Researcher: The target is the chaperone modulatory protein CbpM from Gammaproteobacteria: MTEHYFKLSLTDICVAVRLPEAVFVELVQHDIVRPLGAEPAQWVFDTSMLAIAQRAARLHRDLELDWAAVAIVEKLIEQREQLQSENQLLRQQLDRFLDESRNF

The starting binder is this nanobody: QVQLQESGGGLVQAGGSLRLSCAASGSIFRPLIMGWYRQAPGKEREFVAGIVGRTLKNYADSVKGRFTISRDNDTVYLQMNSLKPEDTAVYYCAAAVQESPYNDKVNEYWGQGTQVTVSS

The two are predicted to dock like this:
Amino acid sequence: MTEHYFKLSLTDICVAVRLPEAVFVELVQHDIVRPLGAEPAQWVFDTSMLAIAQRAARLHRDLELDWAAVAIVEKLIEQREQLQSENQLLRQQLDRFLDESRNF
Amino acid sequence: QVQLQESGGGLVQAGGSLRLSCAASGSIFRPLIMGWYRQAPGKEREFVAGIVGRTLKNYADSVKGRFTISRDNDTVYLQMNSLKPEDTAVYYCAAAVQESPYNDKVNEYWGQGTQVTVSS
């Protein structure tokens, strides 16, 4: 079940977000995006990587962050998103157990 | 909220043609990607064709030379020629959309599907 993904080649994702291939090589080199495939011609991206690439490119361009700094920022954003998702799930589970109108 | 509306499905004899269309509505921006998937009974959903931006087209090997994807703004089309019974499936329109200029989130949307039946 992959209802939230398109599969994109390097050419596809570059056209979709209007970024040069050199930017994507940097993104992969710095582990900012992690496509499947060993070689650029075989890389497979998904739509979550579109958003990451656009943001990473803006950070690099607009804030003049080098790619190493961009990678740190992108990792922190990913961690924050994972924690937010976990928090939401835990709250839903807790609400099921405490659904007697007793709030915390 | 983005909605995708497919049309053009139906019953056709083998060797015939159908043209599917799908209009995306409710989006501030034009979709970054539009495409078609299909699912036959008892099988997994599979990619059929996609269009990135306005002109970059991709096809599954099983439909190359028979199907043509095209796009006009927020509407995507799938011209299906030389149809075979194995093309029988529910065809789903899909789109990837950036919904806000203020964040980079790209959401994927699916239509409800349109039945294509190819009789022998």
């Amino acid at each position: 079940m992959t209802e939230h993904y398109f599969k994109l080649s390097l050419t596809d994702i570059c056209v979709a977000v209007r970024l040069p291939e050199a930017v994507f090589v940097e993104l992969v080199q710095h582990d900012i995006v992690r496509p499947l495939g060993a070689e650029p011609a075989q890389w497979v991206f998904d739509t979550s990587m579109l958003a990451i690439a656009q943001r990473a490119a803006r950070l690099h361009r607009d804030l003049e962050l080098d790619w190493a700094a961009v990678a740190i920022v992108e990792k922190l954003i990913e961690q924050r998103e994972q924690l937010q998702s976990e928090n939401q799930l835990l709250r839903q589970q807790l609400d099921r157990f405490l659904d007697e109108s007793r709030n915390f | 909220q983005v909605q995708l509306q497919e049309s053009g499905g139906g019953l056709v004899q083998a060797g015939g043609s159908l043209r599917l269309s799908c209009a995306a509505s409710g989006s501030i921006f034009r979709p970054l990607i539009m495409g078609w998937y299909r699912q036959a009974p008892g099988k997994e959903r599979e990619f059929v064709a996609g269009i990135v931006g306005r002109t970059l087209k991709n096809y599954a090997d099983s439909v190359k030379g028979r199907f043509t994807i095209s796009r006009d703004n927020d509407t995507v089309y799938l011209q299906m020629n030389s149809l075979k019974p194995e093309d029988t499936a529910v065809y789903y329109c899909a789109a990837a959309v950036q919904e806000s200029p203020y964040n980079d989130k790209v959401n994927e949307y699916w239509g409800q599907g349109t039945q294509v039946t190819v009789s022998s």

Where do they meet?

Modeller: All structures and binding effects here are computed, not measured. Numbering runs sequentially along each chain, without an antibody scheme. Target F6 and L8 form a hydrophobic loop patch that meets binder I33, with binder A94, A96 and E108 also against F6. CDR2 covers the target helix bearing D12, V15 and A16, while CDR3 lies along the helical stretch from target T47 to R58.

Researcher: If P31I+G53N+L56H+V106I were made, would binding suffer?

Modeller: No, it is predicted to improve, and this candidate becomes the running best. In CDR2, N53 adds a hydrogen bond to the target V15 backbone, and H56 trades packing on target T11 for a hydrogen bond to D12. In CDR3, the larger I106 reaches target T47 and A51 as well as L50. Binder position 31 makes no lasting contact either way. The new bonds and wider packing plausibly help, though no replacement is isolated.

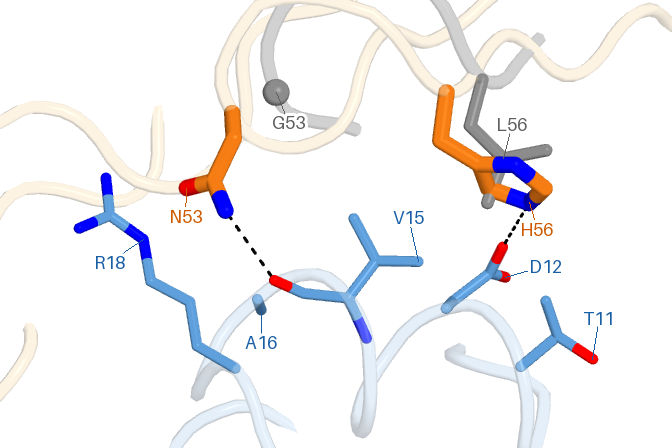
L56H and G53N near target D12 and V15, with old side chains gray, new ones orange and target residues blue. Here and below, any dashes link polar atoms that lie close in one sampled model; only those that persist from model to model count as bonds in the text.

Researcher: Is I33R+N53E likely to strengthen binding?

Modeller: No, it is expected to weaken it. In CDR1, I33 rests against target F6 and L8, which arginine only grazes. Binder E53 swaps the backbone bond to target V15 for a salt bridge with R18. That pairing may not repay the cost of putting a charge on a hydrophobic patch.

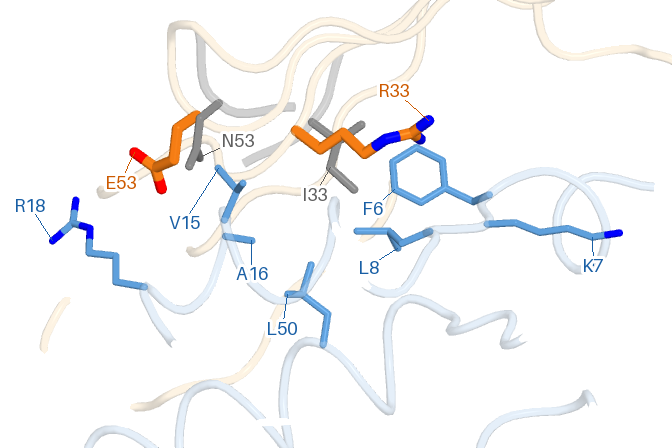
I33R and N53E with target F6, L8, V15 and R18.

Researcher: What is the net effect of I33D+A94N?

Modeller: A large predicted loss. Binder I33 and A94, in CDR3, both offer nonpolar surface to target F6. The candidate has no reliable bound arrangement, so its contacts are unknown, but burying charged or polar groups against that ring is probably costly.

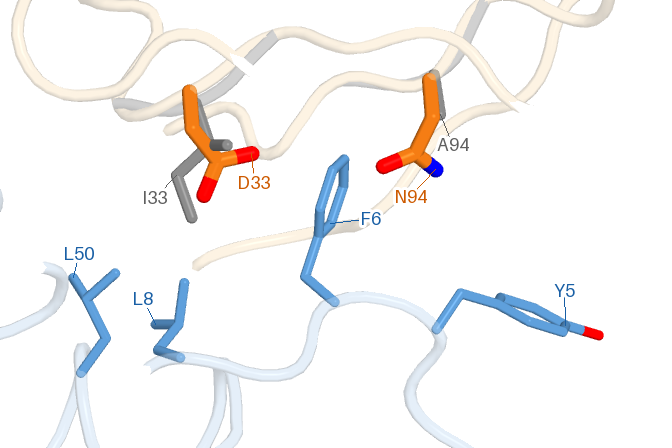
I33D and A94N laid onto the earlier design's pose, beside target F6 and L8.

Researcher: Consider I33R+N53S+A95D+E108N. Does it raise, lower or preserve binding?

Modeller: It sharply lowers predicted binding, leaving no trustworthy pose. In the running best, E108 hydrogen bonds to target T47 and the Y5 backbone, and N53 to the target V15 backbone. The candidate alters both and puts charges at binder positions 33 and 95, near target F6. Any of these could contribute.

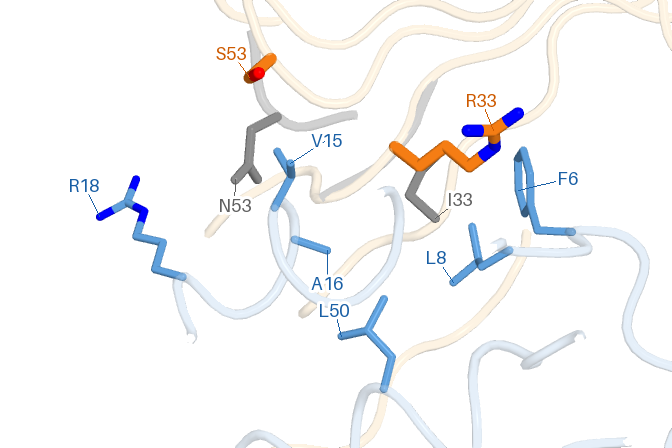
I33R and N53S overlaid on the earlier design's pose, with target F6, L8 and V15.

Researcher: Would binding suffer with I33L+H56N+D104S+I106F?

Modeller: Yes, severely, in the prediction, and the binder cannot be placed with confidence. Serine lacks the charge binder D104 uses to pair with target R58, and phenylalanine may be too bulky where I106 meets target T47, L50 and A51. The other replacements may disturb contacts with target F6 and D12.

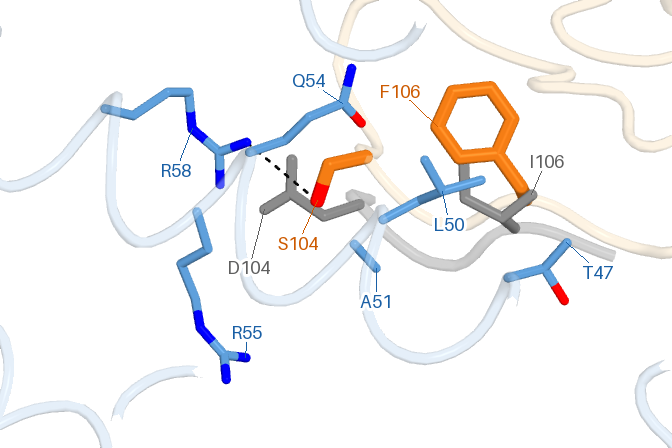
I106F and D104S with target T47, L50, A51 and R58.

Researcher: Is T55D+I106L likely to strengthen binding?

Modeller: Yes, a gain is predicted, and both replacements enter the running best. Binder L106 keeps target T47 and L50 but gives up A51, while position 55 in CDR2 has no stable contact before or after. Elsewhere, binder D104 gains packing against target Q54, and binder V52 loses target D12. These small shifts don't clearly explain the gain.

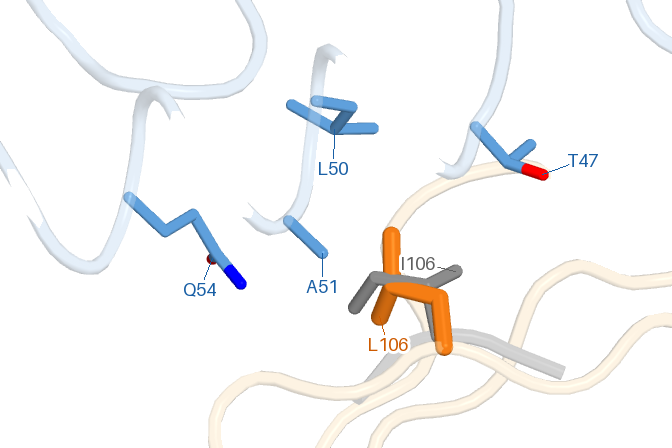
I106L beside target T47, L50 and A51.

Researcher: What is the net effect when the running best takes on Q98H+D104P+K105F?

Modeller: A large loss in computed binding. Within CDR3, H98 gains a hydrogen bond to target Q54, but P104 loses the salt bridge to target R58, and F105, like the lysine before it, only brushes the target. The missing charge pair is a likely cause, and proline may also constrain the loop.

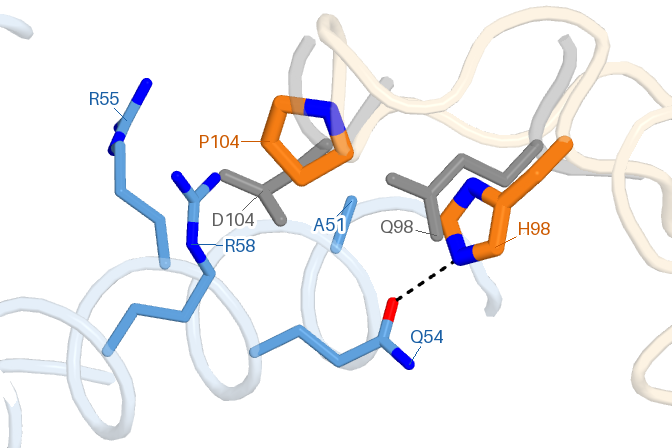
D104P and Q98H with target Q54, R55 and R58.

Researcher: Consider L32Y+G35S+L106E+E108L. Does binding rise, fall or hold?

Modeller: It is predicted to fall steeply, with no dependable pose. Binder L106 lies against target T47 and L50, while E108 supplies hydrogen bonds. Exchanging their chemistries probably puts a charge on nonpolar surface and removes those bonds. The effects of changing binder L32, by target L50, and binder G35, by target F6, can't be separated out.

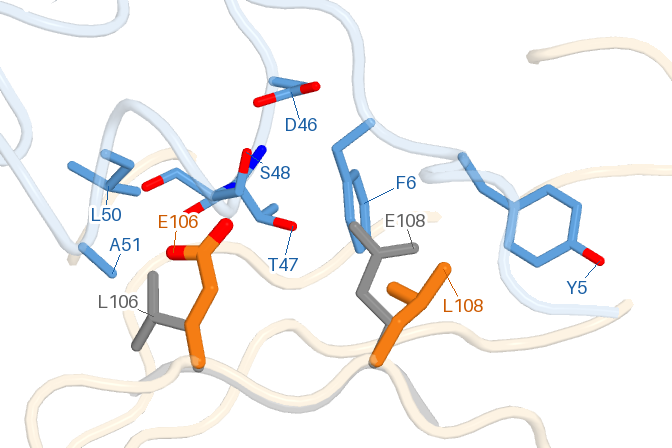
E108L and L106E placed on the earlier design's pose, near target Y5, F6, T47 and L50.

Researcher: If L32K+V52K+A95E+E108D were made, would binding suffer?

Modeller: Yes, modelled binding suffers greatly, and no convincing complex emerges. Binder L32 covers target L50 and Q54, and binder V52 covers target V15 and A16, so both lysines bring charge to largely nonpolar contacts. Binder E95 adds another charge near target F6, and the shorter D108 may not reach glutamate's hydrogen-bond partners.

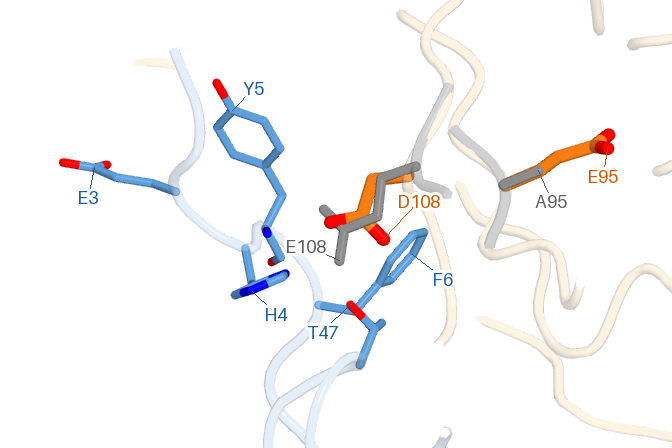
E108D and A95E laid onto the earlier design's pose, with target H4, Y5, F6 and T47.

Researcher: Is I33V+D104G likely to strengthen binding?

Modeller: No, it is predicted to weaken it greatly. The smaller binder V33 keeps target F6 but no longer reaches L8. Binder G104 gives up packing on target Q54 and R55 and the salt bridge to R58. Trimming these side chains seems to loosen two separate parts of the interface.

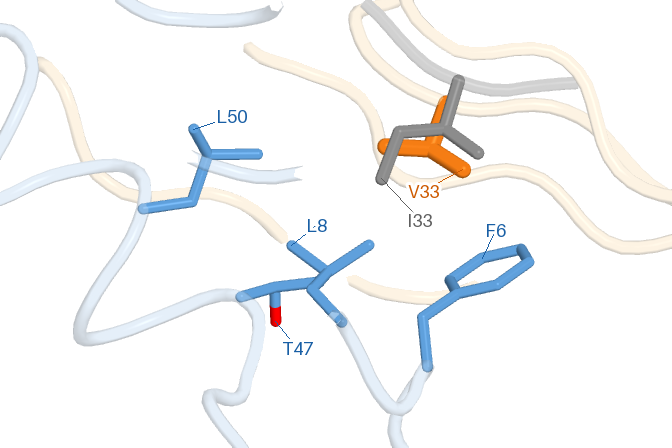
I33V beside target F6 and L8.

Researcher: What does G35Y+L106G do to binding overall?

Modeller: It brings a large predicted loss, and the pose is too uncertain to read. Glycine at binder 106 removes the side chain that meets target T47 and L50. Binder G35 sits just at the edge of target F6, where there may be no room for tyrosine.

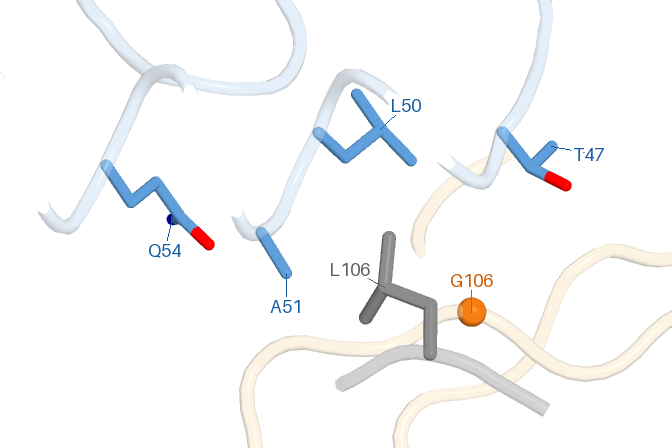
L106G with target T47, L50 and A51.

Researcher: Consider L32Y+D55T+H56R+L106V. Does it raise, lower or preserve binding?

Modeller: It roughly preserves predicted binding, so the running best stays. Binder R56 makes a salt bridge with target D12 in place of histidine's hydrogen bond, and binder Y32 keeps target L50 while hydrogen bonding to Q54. Binder V106 trades target T47 and L50 for A51, and binder T55 hardly engages. Gains and losses may cancel.

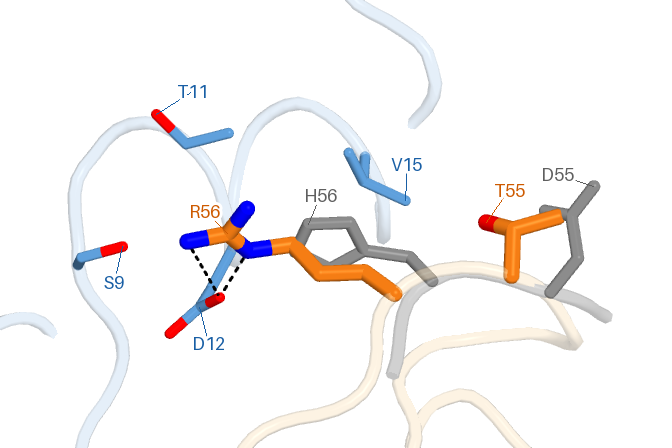
H56R and D55T near target T11, D12 and V15.

Researcher: Would I33L+V52M+H56I hurt binding?

Modeller: Yes, the predicted loss is large. Binder L33 retains target F6 and L8 and adds L50, but binder M52 leaves target V15 and A16 for D12. Binder I56 holds only target V15, losing the hydrogen bond to D12. Offering that carboxylate a greasy neighbour in place of a donor is plausibly a poor exchange.

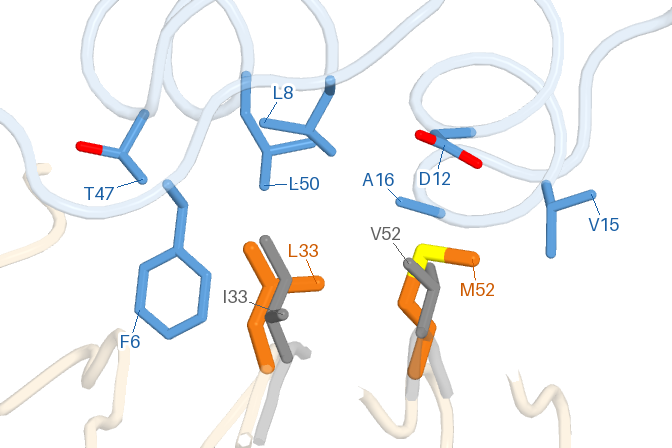
I33L and V52M with target F6, L8, D12, V15 and A16.

Researcher: Is L32Y+K105D+L106I likely to strengthen binding?

Modeller: Yes, computed binding improves, making this the running best. Binder Y32 covers target L50 and Q54 as leucine does, I106 exchanges target T47 for A51, and D105 has no lasting contact where lysine skims target A51. Binder R30 and E108 gain hydrogen bonds to the target backbone at A16 and F6, respectively, so the benefit may come from better overall seating.

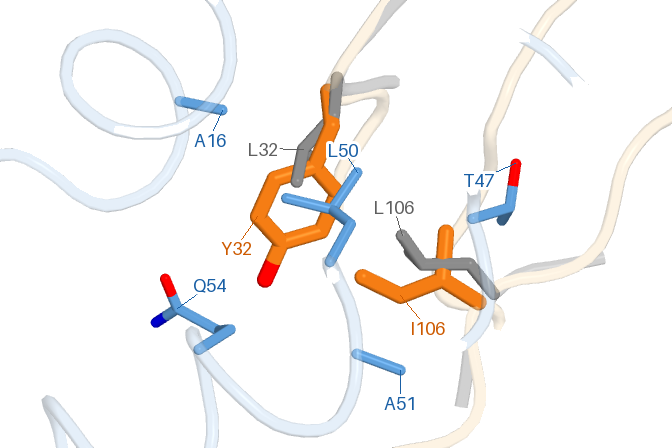
L106I and L32Y beside target T47, L50, A51 and Q54.

Researcher: What is the net effect of N58L+A95G+E108Y?

Modeller: A large loss in modelled binding. Binder L58 still touches target D12 but cannot hydrogen bond as asparagine does. Binder Y108 bonds to the backbone of target T47 and S48 and lets go of F6. Binder A96 also loses that ring, while position 95 stays marginal. The new contacts apparently fail to compensate.

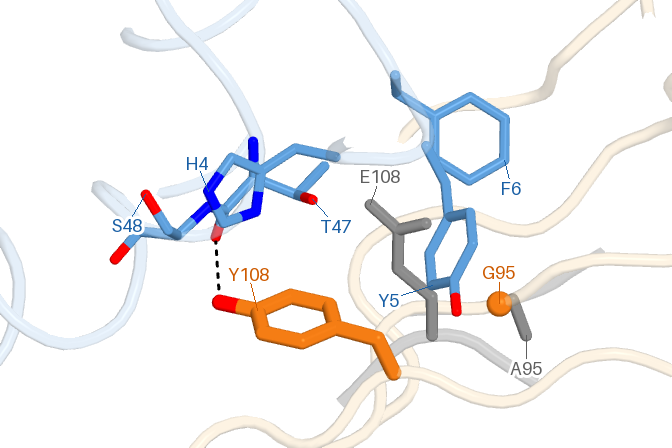
E108Y and A95G with target Y5, F6, T47 and S48.

Researcher: Consider V52Y+D104Y. Does binding rise, fall or hold?

Modeller: It is expected to fall. Binder Y104 lies against target R55 and R58 but cannot form aspartate's salt bridge. Binder Y52 shifts from target V15 and A16 to L8 and D12, and binder N53 loses its backbone bond. Aromatic bulk seems a poor substitute for those specific interactions.

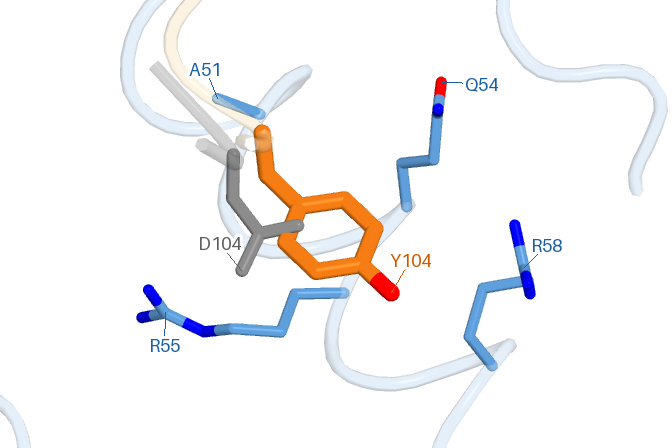
D104Y beside target R55 and R58.

Researcher: If V52I+D104N+I106L were made, would binding suffer?

Modeller: Yes, according to the prediction. Binder N104 reaches target R58 with a hydrogen bond instead of a salt bridge, suggesting that the charge itself matters. Binder I52 trades target V15 for D12, binder L106 trades target A51 for T47, and E108 loses its bond to the target F6 backbone, so the cause may be shared.

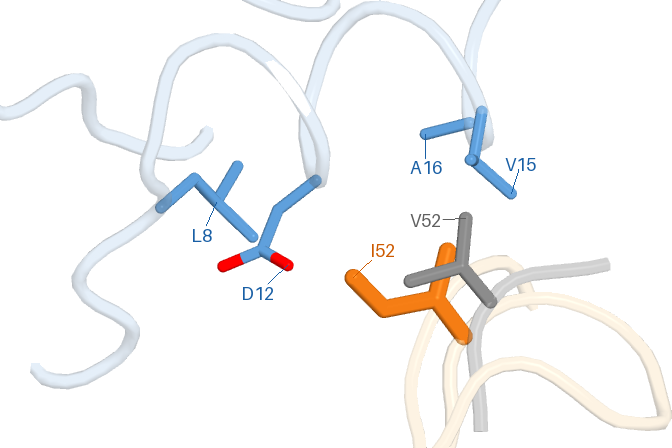
V52I with target D12, V15 and A16.

Researcher: Is R30K+Y32K+I33L+A94E likely to strengthen binding?

Modeller: No, predicted binding is far weaker. Binder K30 loses arginine's bond to the target A16 backbone, K32 bonds to target Q54 but leaves L50, and L33 moves from target L8 toward T47 and L50. Binder E94 only skims target F6, where alanine fits closely. Charge again seems ill suited to these hydrophobic surfaces.

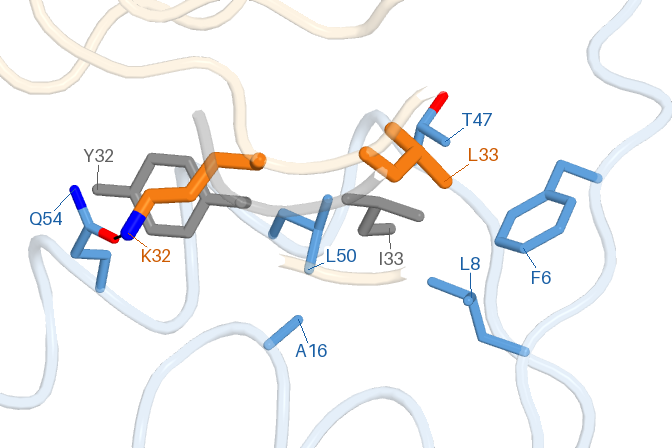
I33L and Y32K with target F6, L8, L50 and Q54.

Researcher: Which design comes out best overall?

Modeller: The one carrying P31I+L32Y+G53N+T55D+L56H+K105D+V106I, which is predicted to bind far better than the start, with a confidently modelled interface: QVQLQESGGGLVQAGGSLRLSCAASGSIFRIYIMGWYRQAPGKEREFVAGIVNRDHKNYADSVKGRFTISRDNDTVYLQMNSLKPEDTAVYYCAAAVQESPYNDDINEYWGQGTQVTVSS

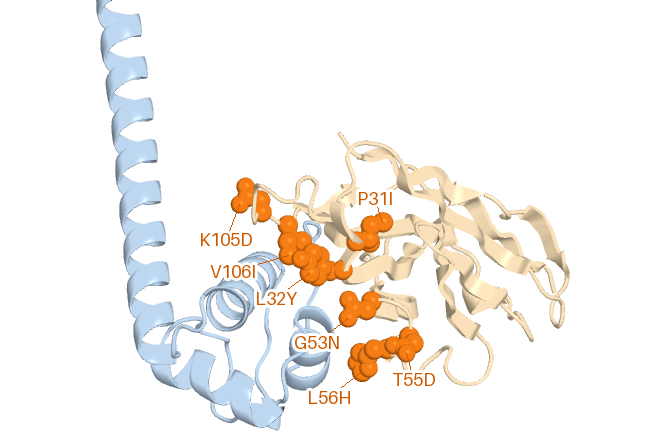
The whole final complex, with the target pale blue, the binder pale orange and side chains that differ from the start as orange spheres.

Researcher: What does this target want from a binder?

Modeller: The predictions favor a compact nonpolar surface around target F6 and L8: binder I33 meets both, while A94, A96 and framework Y37 meet the ring. They favor binder E108 for hydrogen bonds to target T47 and the F6 backbone, and a negative D104 opposite target R58.

In CDR2, they favor a small hydrophobic V52 against target V15 and A16, N53 bonding to the target backbone, and donors such as H56 and N58 facing target D12. Near target L50, leucine or tyrosine suits binder 32, and isoleucine or leucine suits 106.

They argue against charges on the hydrophobic patches, extra bulk at binder 52, and removing the side chain at 106. Every candidate that alters binder I33, V52, D104 or E108 fares worse, even with conservative replacements, though each carries other changes too, so these preferences remain inferences.